# Fitting a minibinder to a phage protein's helical face

How do you cover a greasy patch when charged side chains surround it? This site, on a phage protein from Pseudomonadota, offers hydrophobic and aromatic surface among arginines, a lysine and a glutamate. A binder has to bury the one while accommodating the other.

The target sequence: MQPKTPWNPSLKAMNRVKNPLPIPSDCQHCGDTVEIVHHDELYGRSYGDWPWAYRCKGCGSYVGMHPFTNIPLGTLATTEMREARKRCKSPFEALYKSGKLTRSDAYKRLAEKLGIEHEACHFGWFDVEMCHKAEQAAREIFIEIYRS

The starting minibinder, 65 residues long: QFKISEAAYQLLQKMSRAFAKGGDARAEVRRLVREYKSRLSKGEAAVVRLFIRSFPHHHIHVDFQ

A model of the two together, with the target as the first chain:
Amino acid sequence: MQPKTPWNPSLKAMNRVKNPLPIPSDCQHCGDTVEIVHHDELYGRSYGDWPWAYRCKGCGSYVGMHPFTNIPLGTLATTEMREARKRCKSPFEALYKSGKLTRSDAYKRLAEKLGIEHEACHFGWFDVEMCHKAEQAAREIFIEIYRS
Amino acid sequence: QFKISEAAYQLLQKMSRAFAKGGDARAEVRRLVREYKSRLSKGEAAVVRLFIRSFPHHHIHVDFQ
Repeated sequence: MQPKTPWNPSLKAMNRVKNPLPIPSDCQHCGDTVEIVHHDELYGRSYGDWPWAYRCKGCGSYVGMHPFTNIPLGTLATTEMREARKRCKSPFEALYKSGKLTRSDAYKRLAEKLGIEHEACHFGWFDVEMCHKAEQAAREIFIEIYRS
Repeated sequence: QFKISEAAYQLLQKMSRAFAKGGDARAEVRRLVREYKSRLSKGEAAVVRLFIRSFPHHHIHVDFQ
């Protein structure tokens, strides 16, 4: 059997991804072409079992892929966006890791606070401004769930 | 389910505002924790610690002894 690549992904892995994000064609930040790159080109080494990412040729914004697929983990991200996404996920995860909410309930409350549809509530879709709003929303929800 | 006291609620709200202002919240959060810690139950201290640790970019460590 040939090794799987982003150009020959595992159909089994592809089918396991729920709510897949669109494959990027043009960079939303600068409009240049998006290419598939190996982690060695990004980091100087490989991480995990699937060392592939989408990267903009123009500005270098990038995003990884779900393992053994060509499905992006999120939209192309600048360094600032990646840091903002990481920052806002931590207080959100605390909402359901405490046991006070299910993961599904936490997402529902976050979407309500942000004023967006439930199906649009993906951290991989958030720009820097939305990440800041999500961080604040998570703080508010945290306080609310322990008050009630 | 566990409910927090008014003191714990006030502390969380004040810390939330400190985090929202931007800049370095560490000194303000430490001051707030010192002010409130004698009024927190053991369970409330754990909730406050979870809240602070959920924002690791602030690198704030507090001791509720």

All structures here are predictions, and the effect of each sequence change is inferred from modelling, not measured. Each trial alters the template, meaning the best design so far. Substitutions are always in the binder, and every residue mentioned from 87 upward belongs to the target.

## Helix 3 and the loops

What happens with F51W, where the phenylalanine in binder helix 3 rests against target R139 and F142? Computed binding goes down. Tryptophan keeps those contacts, reaches I143 and hydrogen-bonds to the backbone of R139. The contacts don't explain the loss, though the larger ring may fit less comfortably.

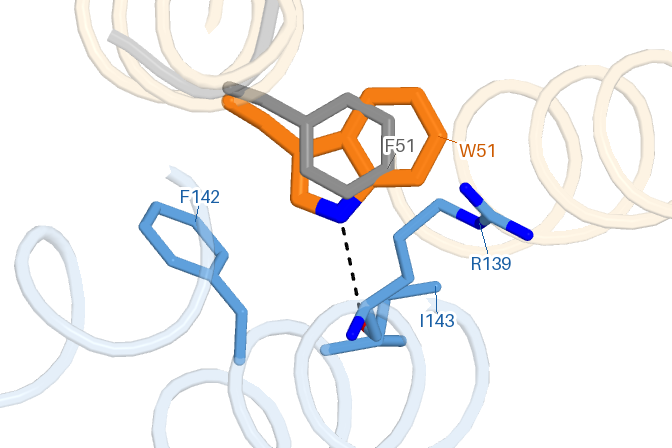
F51W beside target R139, F142 and I143, with the old side chain gray, the new one orange and target residues blue. Each close-up shows one of several predicted models, with close polar atoms joined by dashes; a bond that most other predictions lack is treated as absent in the text.

Does R53E matter, when this helix 3 arginine has no consistent partner on the target? Computed binding hardly moves. Glutamate only grazes S90, so the charge reversal probably lies too far out to count. Binder F2 also loses its backbone hydrogen bond to K100.

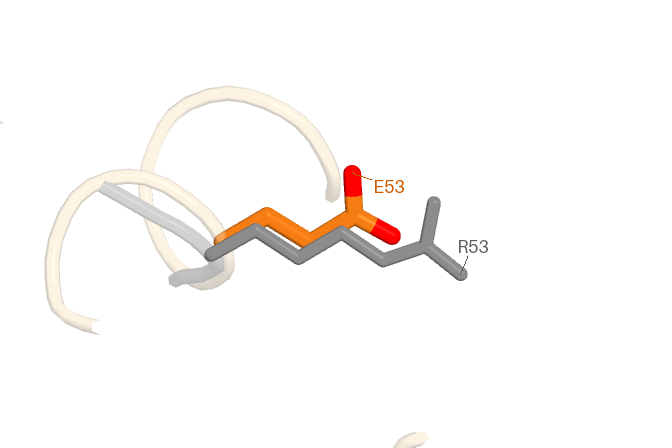
R53E, with no target residue near enough to draw.

How about I4F with E6D? Binder I4 lies against Y146 and shares a backbone hydrogen bond with it, while E6 forms a salt bridge with R147. The pair is predicted to destabilize the complex. F4 still touches Y146, but the backbone bond and salt bridge vanish, as do F2's contacts. The ring may displace the loop, or aspartate may be too short.

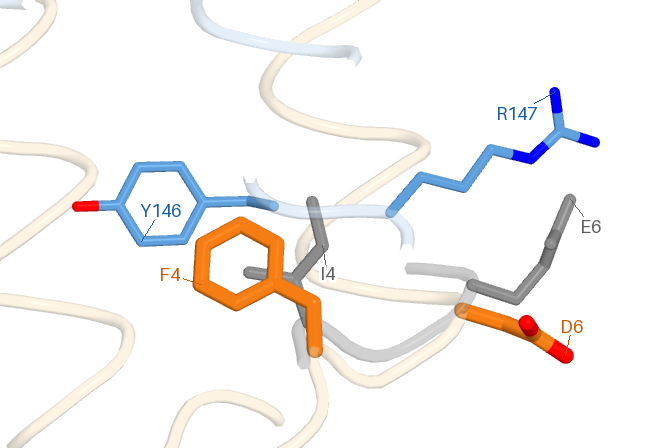
I4F and E6D with target Y146 and R147.

What does H57Y do in the loop after helix 3, where histidine leans on R87? Computed binding stays about level. Tyrosine keeps that contact and hydrogen-bonds to E135, while F2's bond to K100 disappears. Either polar ring seems acceptable here.

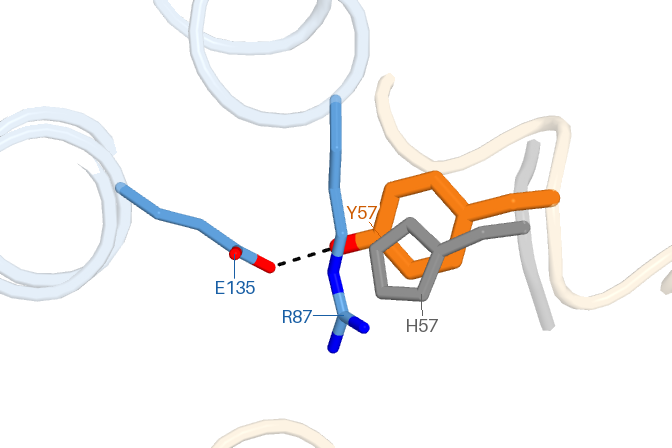
H57Y with target R87 and E135.

## Around the target's I143 and R139

What about Q13R, at a helix 1 glutamine that just brushes I143? The predicted stability of the complex is essentially unchanged. Arginine lies more fully against I143, and F2 again loses its bond to K100. The extra contact may be too peripheral to help.

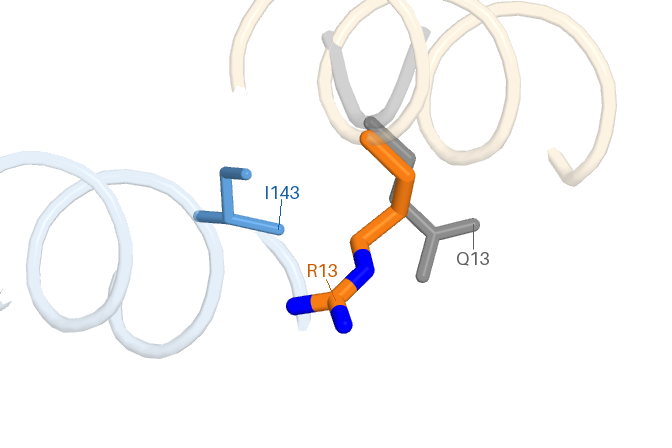
Q13R beside target I143.

And E6L with Q13F, replacing the salt bridge partner of R147 and that same glutamine near I143? Computed binding drops sharply, and the model cannot place the binder with confidence. Trading polar residues for greasy ones may disturb the helix's docking, but neither substitution can be singled out.

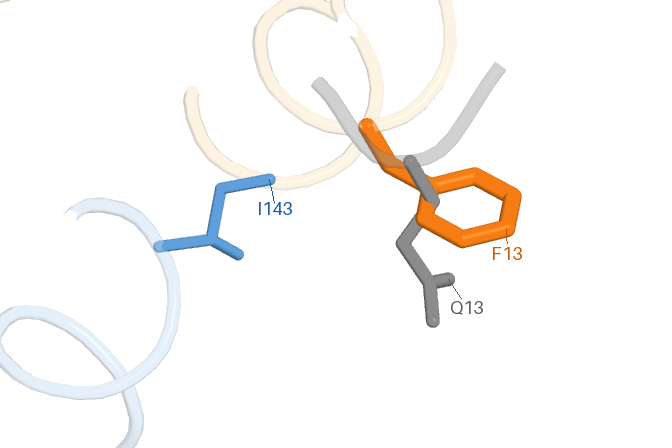
Q13F beside target I143.

What comes of E6Q with L12Y, where glutamate pairs with R147 and leucine sits against I143? Together they are predicted to destabilize the complex severely, leaving no reliable pose. Tyrosine could crowd the leucine's space, though the lost charge may also contribute.

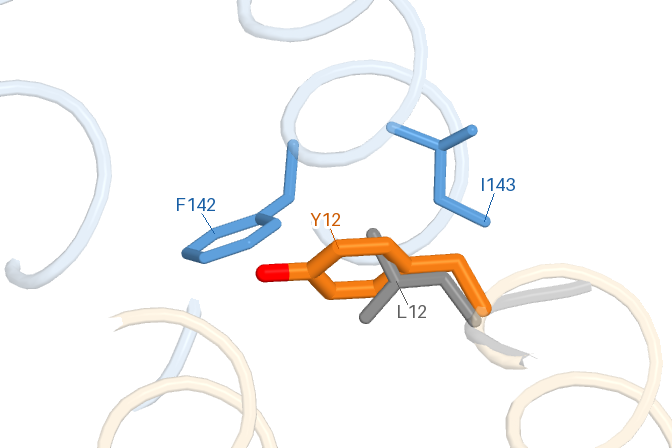
L12Y, overlaid on the template's pose, with target F142 and I143.

How does K3R combine with F51W? The loop lysine touches S148, and F51 contacts R139 and F142. Computed binding falls. R3 only skims Y146 and R147, W51 again bonds to the R139 backbone, and binder Y9 gains a hydrogen bond to R147. Since F51W scores poorly alone, tryptophan is the likelier cause.

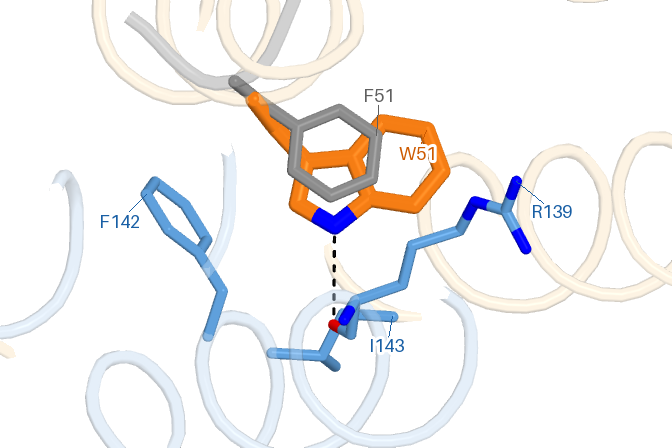
F51W with target R139, F142 and I143.

What follows from A20E, at a helix 1 alanine in faint contact with Q136 and R139? Computed binding holds steady. Glutamate settles against Q136 without forming a salt bridge to R139. Elsewhere, Y9 gains a hydrogen bond to R147, while E6's salt bridge and F2's bond to K100 are lost. Those two interactions therefore look dispensable.

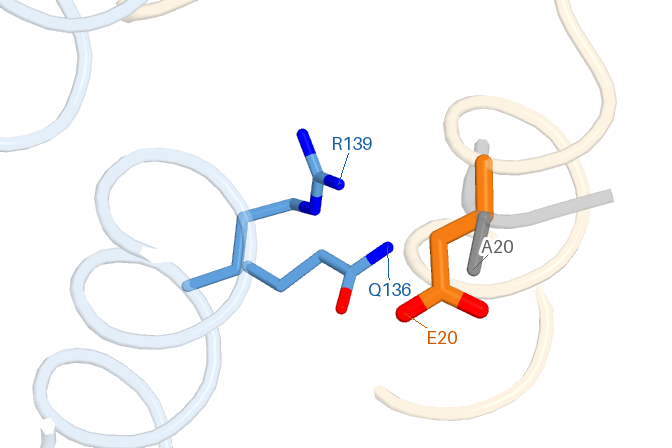
A20E with target Q136 and R139.

## Between the target's K100 and Q136

What is the effect of L50E, where the helix 3 leucine touches A94, S98 and F142? It is predicted to stabilize the complex, and this design becomes the template. Glutamate stays against F142 and forms a salt bridge with K100, as F2 gives up its bond to that lysine. Binder S16 gains a hydrogen bond to Q136, and F51 reaches I143. Glutamate probably suits this border because its methylenes can rest on the ring while its tip meets a positive charge.

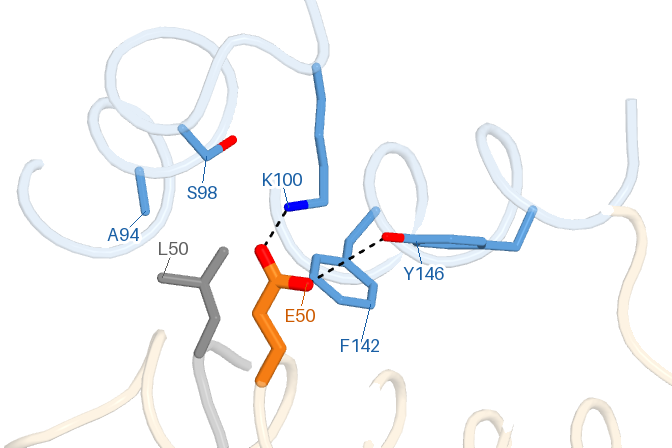
L50E among target A94, S98, K100, F142 and Y146.

How does S16Q fare, given that this helix 1 serine hydrogen-bonds to Q136 and nestles against R139? Computed binding goes down steeply. Glutamine touches R139 and I143 but loses the hydrogen bond. The helices may approach too closely here for a longer side chain.

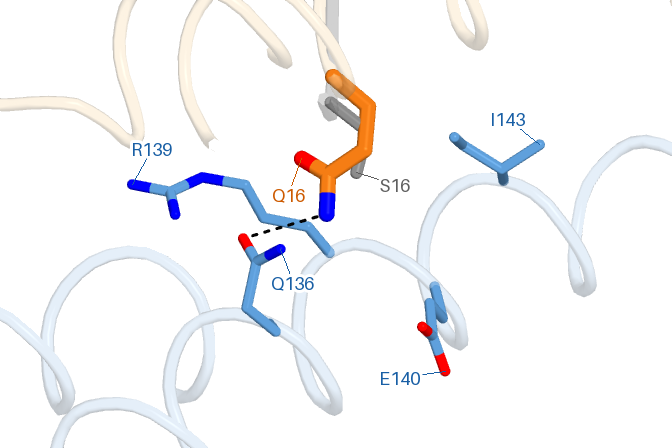
S16Q with target Q136, R139, E140 and I143.

Does F2L register, with the phenylalanine now only glancing off Y146? Computed binding is much the same. Leucine makes fuller contact with Y146, but this terminal position seems to contribute little.

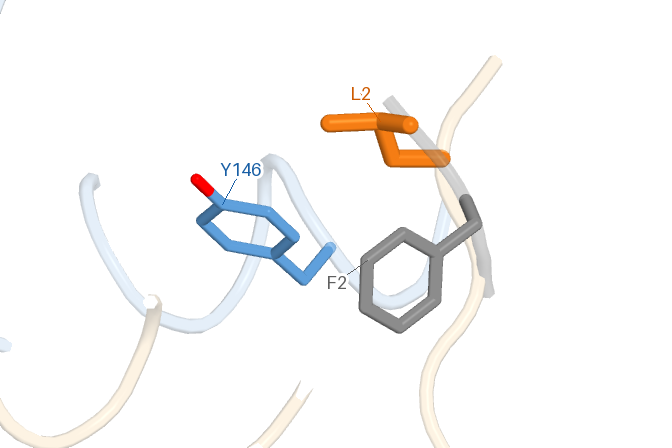
F2L beside target Y146.

What of A20G, which removes the methyl group near Q136 and R139? Computed binding goes up, and the substitution joins L50E in the template. Glycine's own contacts remain faint, but binder S16 gains a hydrogen bond to R139. Glycine may let the end of the helix adjust. Simple crowding is a less convincing explanation, since the larger glutamate is tolerated in the earlier template.

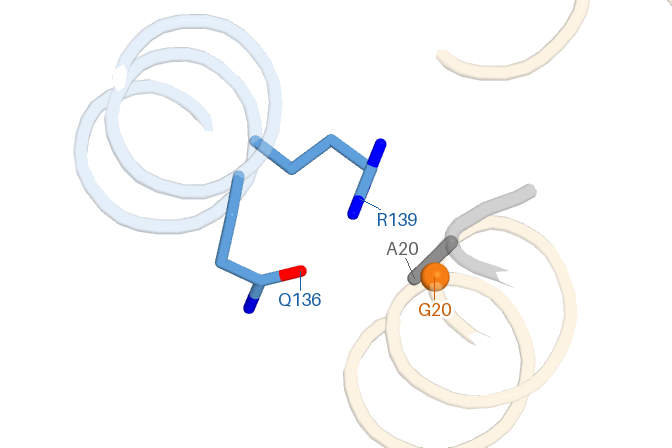
A20G with target Q136 and R139.

What does L12N do to the leucine's contact with I143? A large destabilization of the complex is predicted, with no dependable pose. Asparagine is close to leucine in size but polar, so the position probably needs a hydrophobic side chain. With the earlier tyrosine variant, this hints that both shape and greasiness matter.

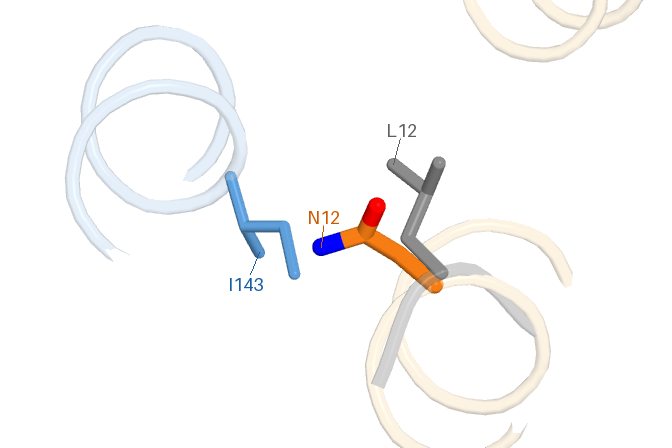
L12N, overlaid on the template's pose, beside target I143.

## The rim and the central patch

Where do K3Q and H57E lead? In this template, K3 grazes Y146 and R147, while H57 rests on R87 and hydrogen-bonds to E135. Computed binding falls a long way. Q3 keeps the same faint contacts, but E57 puts a negative charge close to E135, and binder Q1 slips off I145 and Y146. Charge repulsion is the likely cause, though H57E is not tested alone.

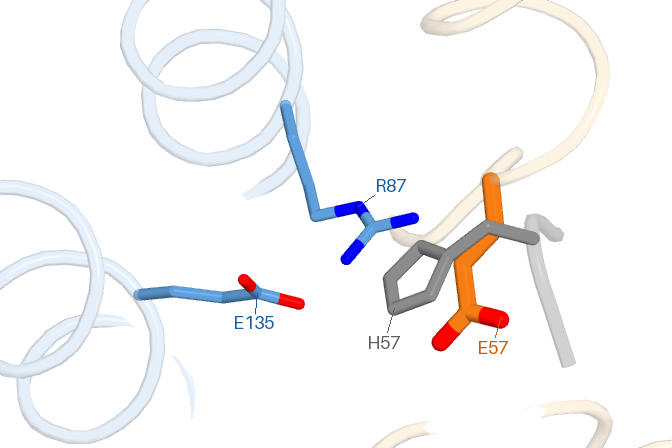
H57E with target R87 and E135.

What about E50Q with F51Q? E50 pairs with K100 and touches F142, while F51 covers R139, F142 and I143. The complex is predicted to be far less stable, and no convincing pose emerges. The pair removes both a charge and a central aromatic ring, and their shares of the loss cannot be separated.

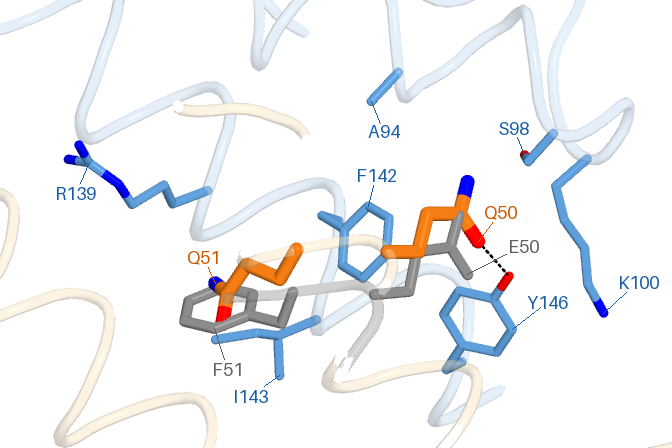
E50Q and F51Q among target A94, S98, K100, R139, F142, I143 and Y146.

How does I4Q play out, where isoleucine holds Y146 by side chain and backbone? Down goes computed binding. Glutamine still touches Y146, as binder A8 and L12 now do, but the backbone hydrogen bond and Q1's contacts disappear. The phenylalanine variant loses that bond too, suggesting that isoleucine's branched shape holds the loop in register.

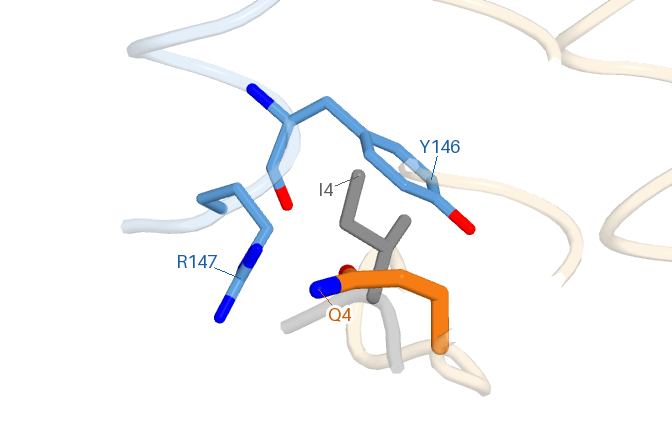
I4Q with target Y146 and R147.

What do Y9E and S54L bring? Y9 in helix 1 lies against I143 and R147, and S54 in helix 3 scarcely reaches P91 and F142. The pair is predicted to stabilize the complex, and both enter the template. E9 keeps tyrosine's contacts and takes over the R147 salt bridge from E6, while L54 fits against A94 and F142. Charge pairing and added hydrophobic burial are both plausible, and neither substitution can take sole credit.

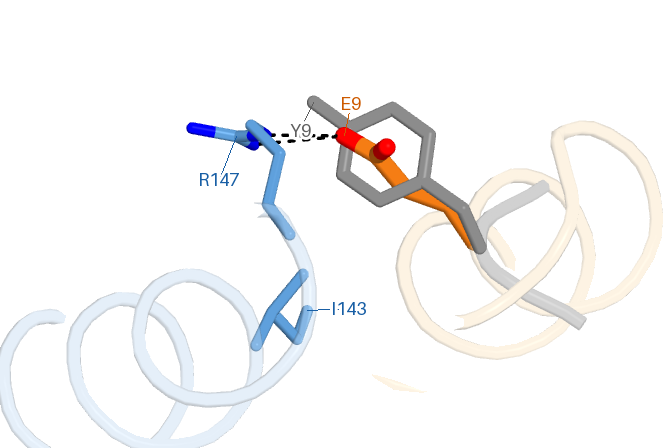
Y9E with target I143 and R147.

## What this target wants

The best design carries Y9E, A20G, L50E and S54L. Its computed binding is far above the starting design's, and its interface is modelled with confidence.

Its sequence: QFKISEAAEQLLQKMSRAFGKGGDARAEVRRLVREYKSRLSKGEAAVVREFIRLFPHHHIHVDFQ

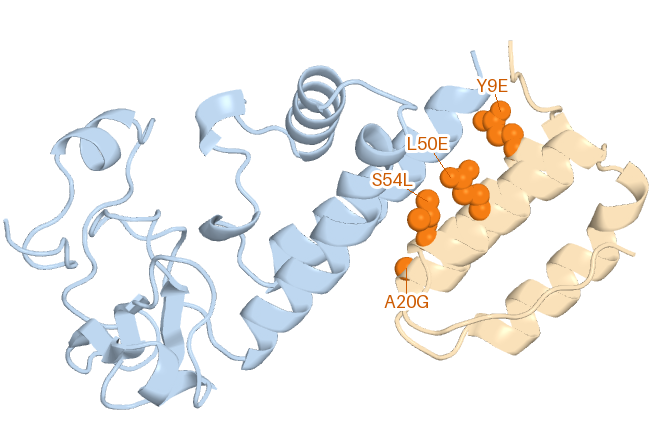
The whole final complex, with the target pale blue, the binder pale orange and side chains that differ from the start as orange spheres.

The predictions favor a well-fitted hydrophobic center. Binder L12 covers target I143, F51 spans R139, F142 and I143, and I4 supports the backbone pairing with Y146. L54 adds leucine against A94 and F142, although its benefit is seen only alongside E9. Binder V47 and F55 complete this surface but are never varied.

At the rim, the predictions favor glutamate at binder position 50, facing K100, and probably at 9, facing R147. Near R139 they prefer a small hydrogen-bonding serine at 16 and glycine at 20. Histidine or tyrosine suits position 57, while positions 2 and 53 tolerate the changes tried.

They argue against tryptophan at 51, glutamine at 4 or 16, a polar residue at 12 and, less certainly, an acid at 57 beside target E135. Extra contacts alone are a poor guide, since several variants gain them with no rise in computed binding.